The starting design is a nanobody set against a PIN-family toxin from a Bacteroidales toxin-antitoxin system, possibly one domain of the full protein.

Target: MRVYLDTNILAFLVGQDKGESISRDVMELLQDYEVVLLSSAVCFQELVHLVQIGKLRRPDCRDVGKAAAEALQVLEDYGIKMMPVSEKHIRRLVELPLYEDHRDPNDRLIIAQAICDRIPLVSSDQKFVRYGRYGLELIFNRR

Starting binder: QVQLQESGGGLVQAGGSLRLSCAASGNTYKLFGLGWYRQAPGKEREFVAAIHTGGLTDYADSVKGRFTISRDNAKNTVYLQMNSLKPEDTAVYYCASLTGDYWGQGTQVTVSS

Predicted starting complex, target first:
């Protein structure tokens, strides 16, 4: 079984976002050796950005440049595969509606990628539920 | 793998109610969200309702306020309570995973005027 992880789940795994709470069901999923953990390259880009601007801090890391590389290494050690965005994902994005209260281009692309690849997405964002009719299977992390 | 089986369809008068059931069996640990879809003769299959992991729900505008999706996790069963039925609700109703990987065989709902 394969699952996509959104940026907030990646942030929890690198150890700095104590404000994010992972439900027991989602923690069991993350720890299940039969589950293949994936994330969009878009989510990795967002994670690196959060580390570089100081919004996501790594314990015991004093060098901002090294902090981002260490965060990526932590995710690699978890076995999380970075999934590239390709033309088919962009073409699927065209078919998604643009909601007035969900206009974030990165979220919409992450969702389009999960739909196109037919892989469930783990997220805490309740607004993603309405993409279910377009083929998104949301594994909702209830805090 | 996962098997989905619908039940509860039938013939009902307009204004009436039905409850559809979708029982999931097999490796249901891999099944995080279920939806109901319907297809009327000569029309494309359309979304009706979804229930995601954690209990979040979504509905097509045409059924919102009349239909309610729910889940009994102990029975691995998802329900569609259909109230205030209209002739235009007549269709074969399918239970499916939201990714579209698993489909039931469908149950006929016929609403007579």
């Amino acid at each position: 079984m394969r699952v996509y992880l959104d940026t907030n789940i990646l942030a929890f795994l690198v150890g700095q976002d104590k404000g994010e709470s992972i439900s027991r069901d989602v923690m069991e999923l993350l720890q299940d050796y039969e589950v293949v953990l994936l994330s969009s390259a878009v989510c990795f880009q967002e994670l690196v950005h959060l580390v570089q601007i100081g919004k996501l801090r790594r314990p015991d890391c004093r060098d901002v440049g090294k902090a981002a590389a260490e965060a990526l290494q932590v995710l690699e050690d978890y076995g999380i595969k970075m999934m590239p965005v390709s033309e088919k994902h962009i073409r699927r994005l065209v078919e998604l509606p643009l909601y007035e209260d969900h206009r974030d281009p990165n979220d919409r692309l992450i969702i389009a990628q999960a739909i196109c690849d037919r892989i469930p997405l783990v997220s805490s964002d309740q607004k993603f539920v309405r993409y279910g009719r377009y083929g998104l299977e949301l594994i909702f992390n209830r805090r | 793998q996962v098997q989905l089986q619908e039940s509860g369809g039938g013939l009902v008068q307009a204004g009436g109610s039905l409850r559809l059931s979708c029982a999931a069996s097999g490796n249901t640990y891999k099944l995080f969200g279920l939806g109901w879809y319907r297809q009327a003769p000569g029309k494309e299959r359309e979304f009706v309702a979804a229930i995601h992991t954690g209990g979040l729900t979504d509905y097509a505008d045409s059924v919102k306020g009349r239909f309610t999706i729910s889940r009994d996790n102990a029975k691995n069963t998802v329900y569609l309570q259909m109230n205030s039925l209209k002739p235009e609700d007549t269709a074969v109703y399918y239970c499916a995973s939201l990714t579209g990987d698993y489909w039931g065989q469908g149950t006929q709902v016929t609403v007579s005027s």

Numbering runs sequentially along each chain, with no antibody scheme. Nothing here is measured in a lab: the structures come from a prediction model, and each effect is called from its assessment of the interface.

The binder's CDR1 lies against target M1, E137 and I139. CDR2 spans the target's L138 to F140 strand and the helix bearing Q126, V129 and R133, with framework F47 also resting on R133. CDR3 meets target loop residues R118 and E137. Each mutant is compared with the working design, the best so far. Every swap is in the binder.

## Mutant 1: K30S

In CDR1, K30 packs against target M1. What happens when this long, charged side chain becomes a small, neutral one?

Prediction: The modelled interface improves, and K30S enters the working design. S30 holds no steady contact here, so no new interaction explains the gain. Lysine may be a poor neighbor for M1.

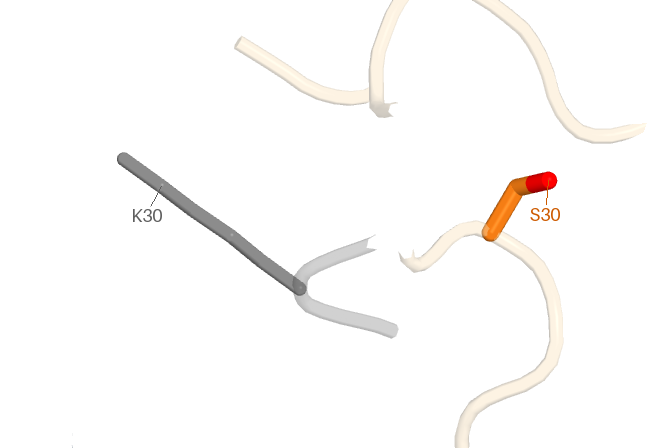
K30S, with the old binder laid onto the new pose, the old side chain gray and the new orange; target residues, blue in these close-ups, are too distant to be drawn. Only one of the repeated predictions is pictured each time, with dashes for its possible hydrogen bonds; only those that persist from model to model count as bonds in the text.

## Mutant 2: Y29R+G54A+D101N

CDR1's Y29 touches target M1 and hydrogen-bonds to D32. CDR2's G54 bonds through its backbone to target R142, and CDR3's D101 forms a salt bridge with R118. How does moving charge around fare?

Prediction: Predicted affinity increases, and all three swaps are kept. R29 forms salt bridges with target D32 and E34, A54 packs on F140, and N101 lies against R118, bonding to its backbone. Binder F32 also gains target L29, and T53 bonds to the F140 backbone. Arginine plausibly suits the acidic loop, but the credit cannot be divided.

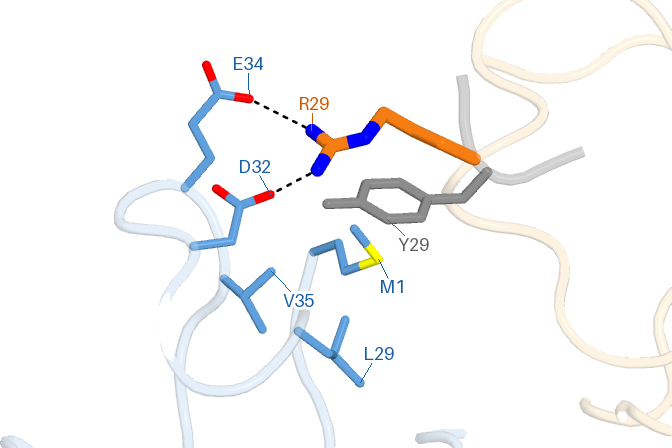
Y29R beside target M1, L29, D32, E34 and V35.

## Mutant 3: F32Y+G33S+L98Q

CDR1's F32 nestles among target M1, L29, P120, E137 and I139. Its backbone bonds to E137, as do those of G33 and CDR3's L98, which also packs there. Is added polarity welcome?

Prediction: The calculation strongly disfavors it, so the working design stands. Y32 loses M1 and L29, Q98 shifts to target G132, and R29 loses its salt bridges. None of the swapped residues keeps its backbone bond to E137, suggesting that the loops sit differently.

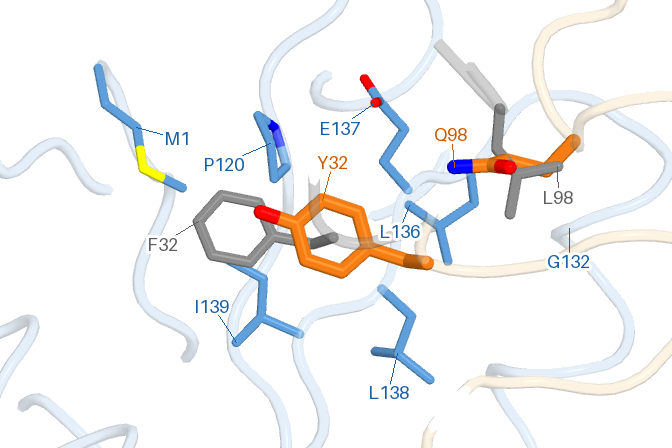
F32Y and L98Q near target M1, P120, G132, E137 and I139.

## Mutant 4: L31I+F32S+A54E

CDR1's L31 grazes target E137, F32 fills its largely hydrophobic site, and A54 rests on target F140. What follows from reshaping all three?

Prediction: By the model, this mutant is far less likely to bind, and it is dropped. No reliable pose emerges. Losing the ring or putting charge against F140 could each be responsible.

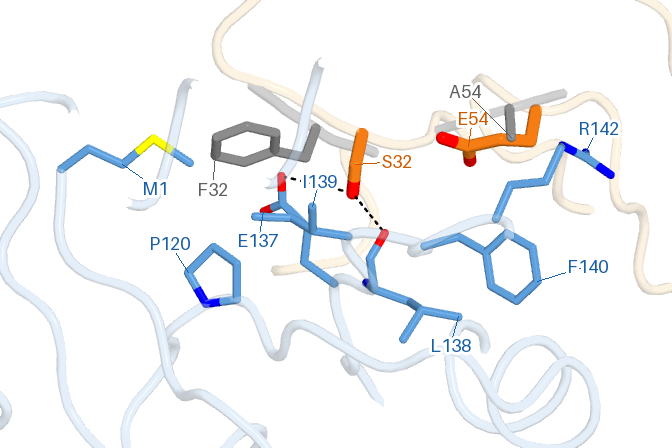
F32S and A54E with target M1, P120, E137, I139, F140 and R142.

## Mutant 5: R29N+L56W+Y59Q

R29 pairs with target D32 and E34. In CDR2, L56 packs on target Q126, V129 and F140, while Y59's backbone bonds to R133. How does a set with a bulkier residue at 56 do?

Prediction: The effect is strongly negative in the model, which cannot place the binder with confidence. Tryptophan may crowd the space between helix and strand, though it is not tested alone. Nothing is kept.

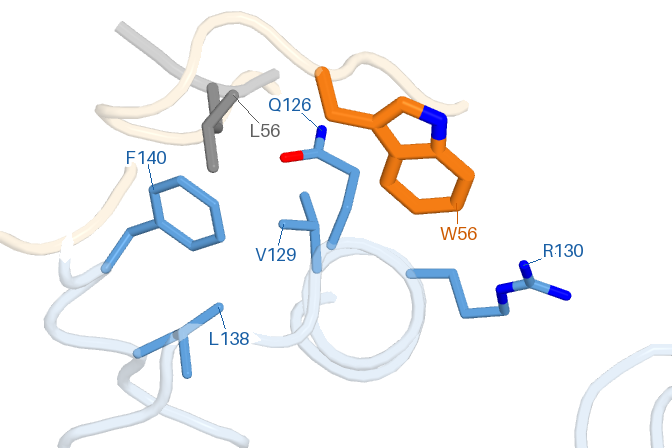
L56W among target Q126, V129, R130, L138 and F140.

## Mutant 6: R29Q+T53L+L98F

R29 has its acidic partners, CDR2's T53 touches target I139 and bonds to the F140 backbone, and L98 lies on E137. Does trading charge and polarity for hydrophobic bulk pay?

Prediction: Predicted affinity falls sharply, and the swaps are discarded. With the pose uncertain, contacts cannot identify a cause.

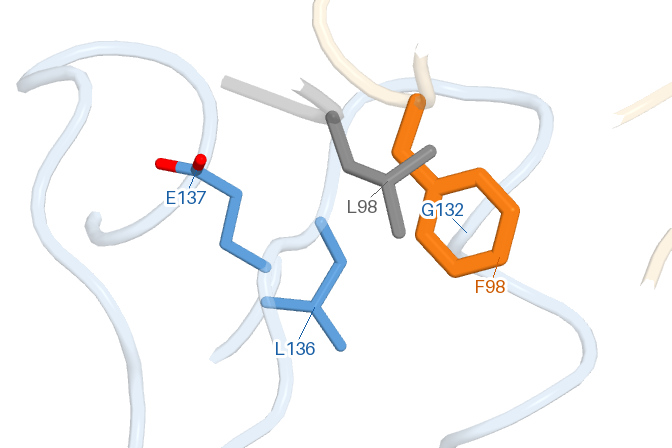
L98F near target G132, L136 and E137.

## Mutant 7: F32Y+G100Y

F32 sits between target M1, L29, P120, E137 and I139, while CDR3's G100 only brushes R118. What do tyrosines bring?

Prediction: The modelled interface deteriorates greatly, leaving the working design unchanged. Y32 retains its E137 backbone bond but loses target L29 and P120. Y100 packs on target Y134 and G135 and bonds to the R133 and G135 backbones. These additions apparently fail to offset a poorer fit at one or both positions.

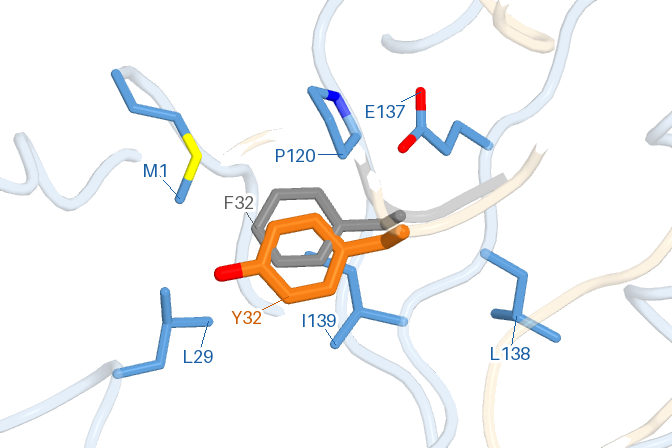
F32Y with target M1, L29, P120, E137, L138 and I139.

## Mutant 8: D58V

CDR2's D58 forms a salt bridge with target R133. Can a small hydrophobic residue take its place?

Prediction: Binding becomes far less likely by the model, and D58 stays. No dependable pose is found. Valine cannot pair with arginine's charge, so this lone swap suggests that the salt bridge is an anchor.

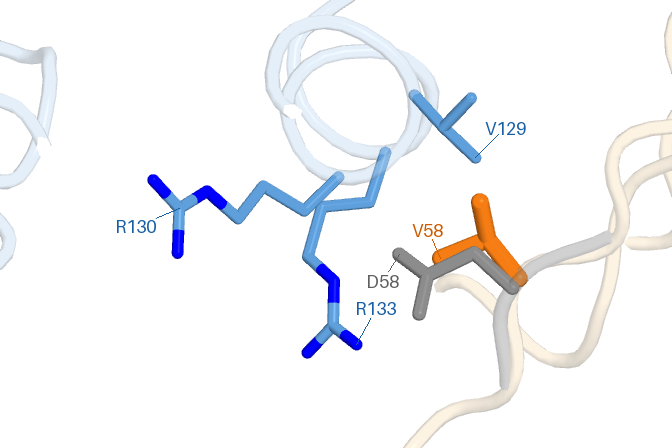
D58V, laid onto the earlier design's pose, beside target V129, R130 and R133.

## Mutant 9: L98M+N101D

L98 packs and bonds at target E137, while N101 touches R118 and bonds to its backbone. What if 98 becomes more flexible and 101 regains its charge?

Prediction: The pair is heavily disfavored by the calculation and set aside. D101 restores the salt bridge with R118. M98 touches target G132 and E137 but lacks the backbone bond, and binder F32 loses target L29. Precise loop placement may matter more than this charge pair.

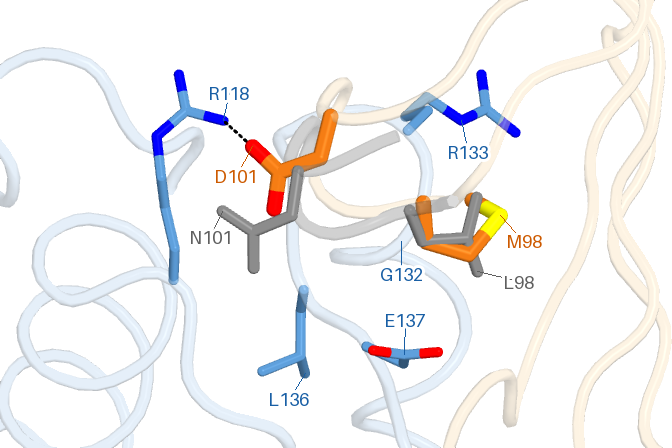
L98M and N101D near target R118, G132, R133, L136 and E137.

## Mutant 10: L31Y+L98F

L31 lightly touches target E137, and L98 sits firmly against it. How do aromatic rings fare here?

Prediction: The predicted effect is large and negative, so both leucines remain. The model settles on no trustworthy pose. Crowding around E137 is one possible reason.

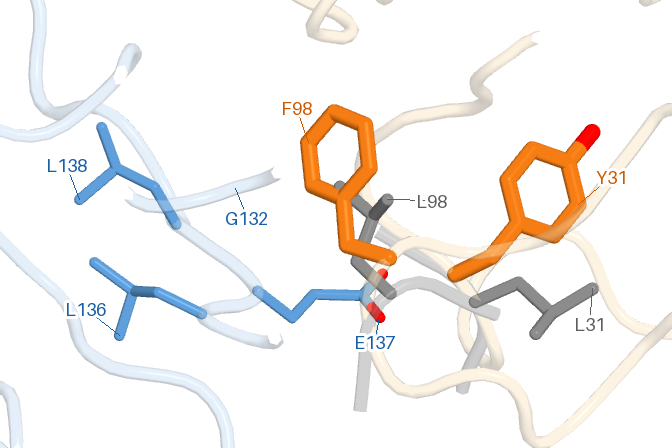
L31Y and L98F around target G132, L136, E137 and L138.

## Mutant 11: F32M

F32 contacts target M1, L29, P120, E137 and I139. Will another sizable hydrophobic side chain serve?

Prediction: Predicted affinity decreases steeply, the pose becomes uncertain, and F32 is retained. Hydrophobicity alone seems insufficient; the site probably needs the flat, rigid ring.

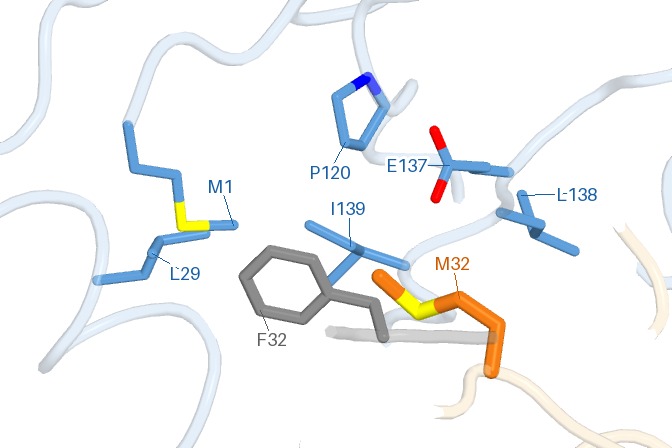
F32M among target M1, L29, P120, E137, L138 and I139.

## Mutant 12: R29H

R29 makes salt bridges with target D32 and E34. What does a shorter, mostly uncharged histidine do?

Prediction: The modelled interface is about as good as before, and the working design keeps R29. H29 loses the salt bridges and only skims target M1. Those charge pairs therefore seem dispensable, perhaps because water competes for them.

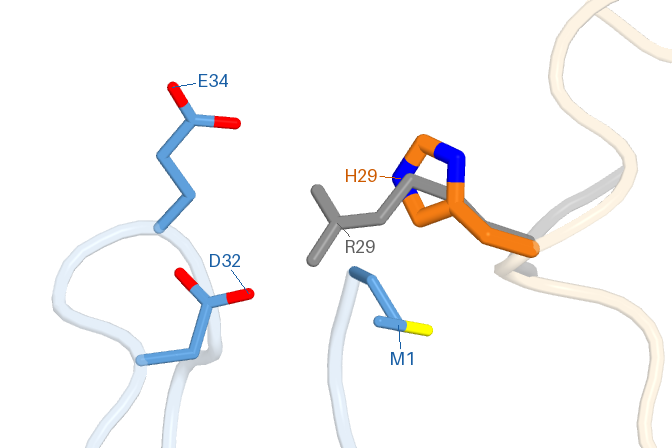
R29H near target M1, D32 and E34.

## Mutant 13: R29W+S30D

R29 faces the target's acidic D32 and E34, and S30 rests on target M1 in the working design. How do a large ring and a negative charge compare?

Prediction: The calculation disfavors this mutant, and it is not adopted. W29 packs on target M1 and V35, and D30 still touches M1. Since histidine does without the salt bridges, tryptophan's bulk or an acid near the acidic loop is the likelier cost.

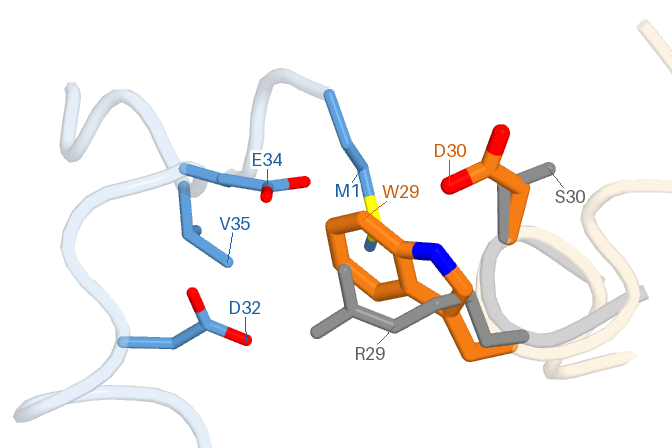
R29W and S30D beside target M1, D32, E34 and V35.

## Mutant 14: F32W+D58W

F32 occupies the site around target I139, and D58 pairs with target R133. What happens with tryptophan at both?

Prediction: The model rates binding as much less likely and offers no credible pose. Both swaps are dropped. Losing D58's charge could suffice, so this says little about W32 itself.

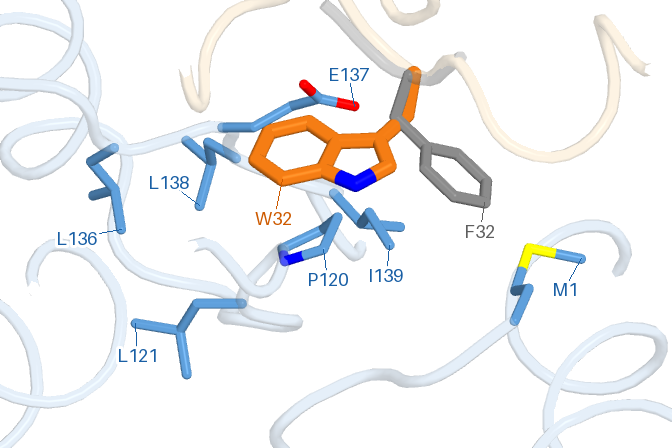
F32W, laid onto the earlier design's pose, with target M1, P120, L121, E137 and I139.

## Mutant 15: L31I+H52N

L31 grazes target E137. CDR2's H52 packs on target V129 and L138 and hydrogen-bonds to their backbones. What comes of a leucine isomer and a smaller polar residue?

Prediction: The predicted effect is positive, and both swaps join the working design. I31 still just brushes E137, and N52 only lightly touches target V129, L138 and F140. Binder T99 gains a backbone bond to E137, while T53 loses its bond to F140. The contacts do not clearly explain the gain, though the loops may settle more comfortably.

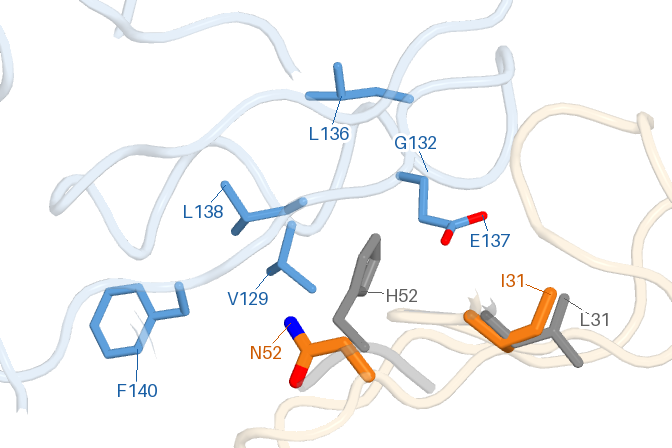
L31I and H52N near target V129, G132, L136, E137, L138 and F140.

## Mutant 16: Y59S

Y59 bonds through its backbone to target R133. Does its ring matter?

Prediction: Predicted affinity is essentially unchanged, and Y59 stays. S59 makes the same bond, as expected for a contact that does not use the side chain.

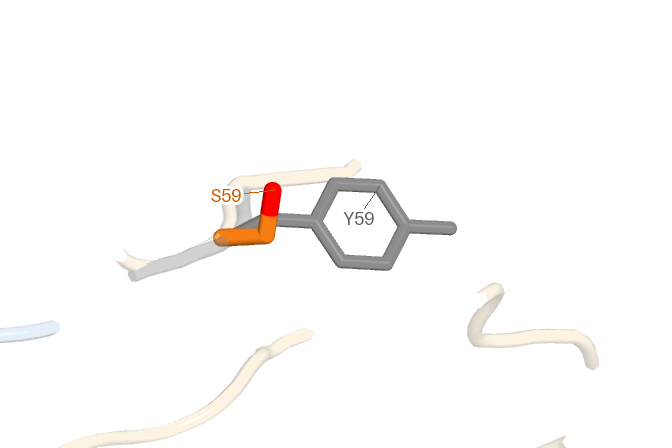
Y59S, with no target residue near enough to be drawn.

## Mutant 17: F32L

F32 still touches target M1, L29, P120, E137 and I139, with its backbone bond to E137. Can a compact, branched side chain do the job?

Prediction: The modelled interface deteriorates markedly, so the swap is rejected. L32 keeps P120, E137 and I139 but loses M1, L29 and the backbone bond. Binder S30 leaves target M1, and L98 moves from E137 to G132. The ring apparently helps position both CDR1 and CDR3.

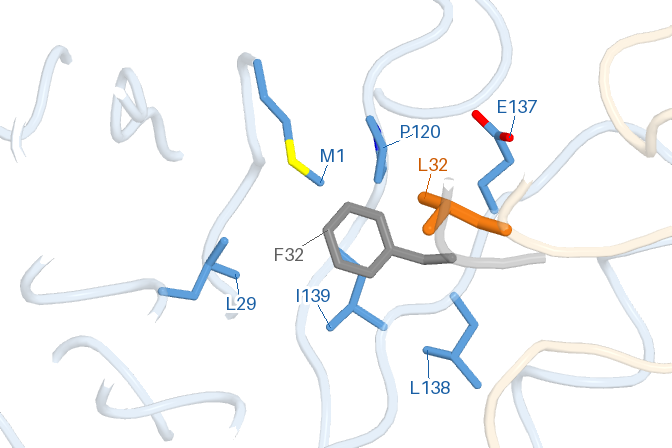
F32L with target M1, L29, P120, E137, L138 and I139.

## Mutant 18: Y59F+L98F

Y59's backbone bonds to target R133, and L98 packs and bonds at E137. What does phenylalanine do at each?

Prediction: Predicted affinity decreases, and the working design holds. F59 keeps its bond. F98 spreads over target G132, L136 and E137 but loses its backbone bond to E137, as does binder T99, which also leaves P120. Binder F32 loses target L29, while N101 gains a bond to R118. Since 59 tolerates serine, F98 is the likelier cause.

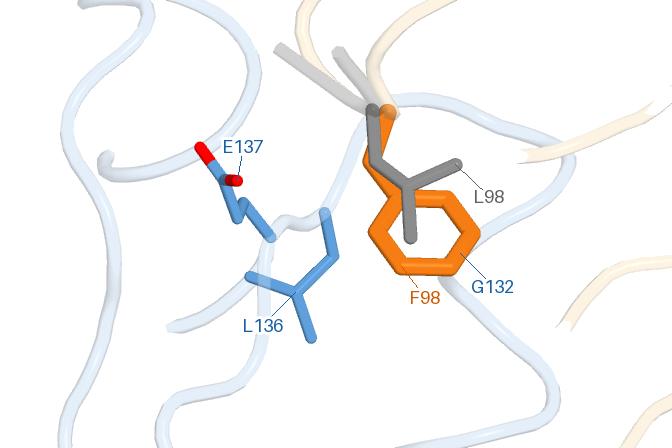
L98F against target G132, L136 and E137.

## What this target wants

The best design is mutant 15, carrying Y29R+K30S+L31I+H52N+G54A+D101N. The calculation favors it greatly over the start and is confident of its interface.

Final binder: QVQLQESGGGLVQAGGSLRLSCAASGNTRSIFGLGWYRQAPGKEREFVAAINTAGLTDYADSVKGRFTISRDNAKNTVYLQMNSLKPEDTAVYYCASLTGNYWGQGTQVTVSS

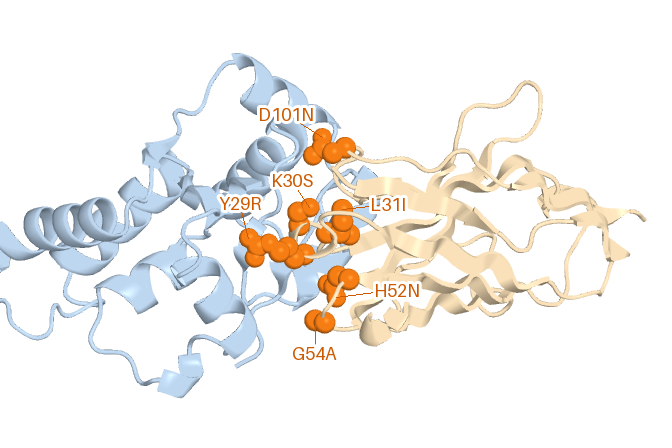
The final complex, with the target pale blue, the binder pale orange and side chains that differ from the start as orange spheres.

The predictions favor two anchors: phenylalanine at binder 32, against target M1, L29, P120, E137 and I139, and aspartate at binder 58, paired with target R133. They also favor keeping the backbone bonds from binder F32, L98 and T99 to target E137. Every mutant replacing L98 fares worse, although none changes it alone.

In the best modelled complex, binder A54 and L56 provide modest hydrophobic side chains against target F140, and neutral N101 meets the R118 backbone. These, like I31 and N52, are supported only in combination. Serine is favored over lysine at binder 30. There is latitude at 29, for arginine or histidine, and at 59, which works through its backbone.

The predictions warn against replacing the ring at 32, removing the acid at 58, or adding bulk and side-chain contacts at the expense of the backbone bonds to target E137.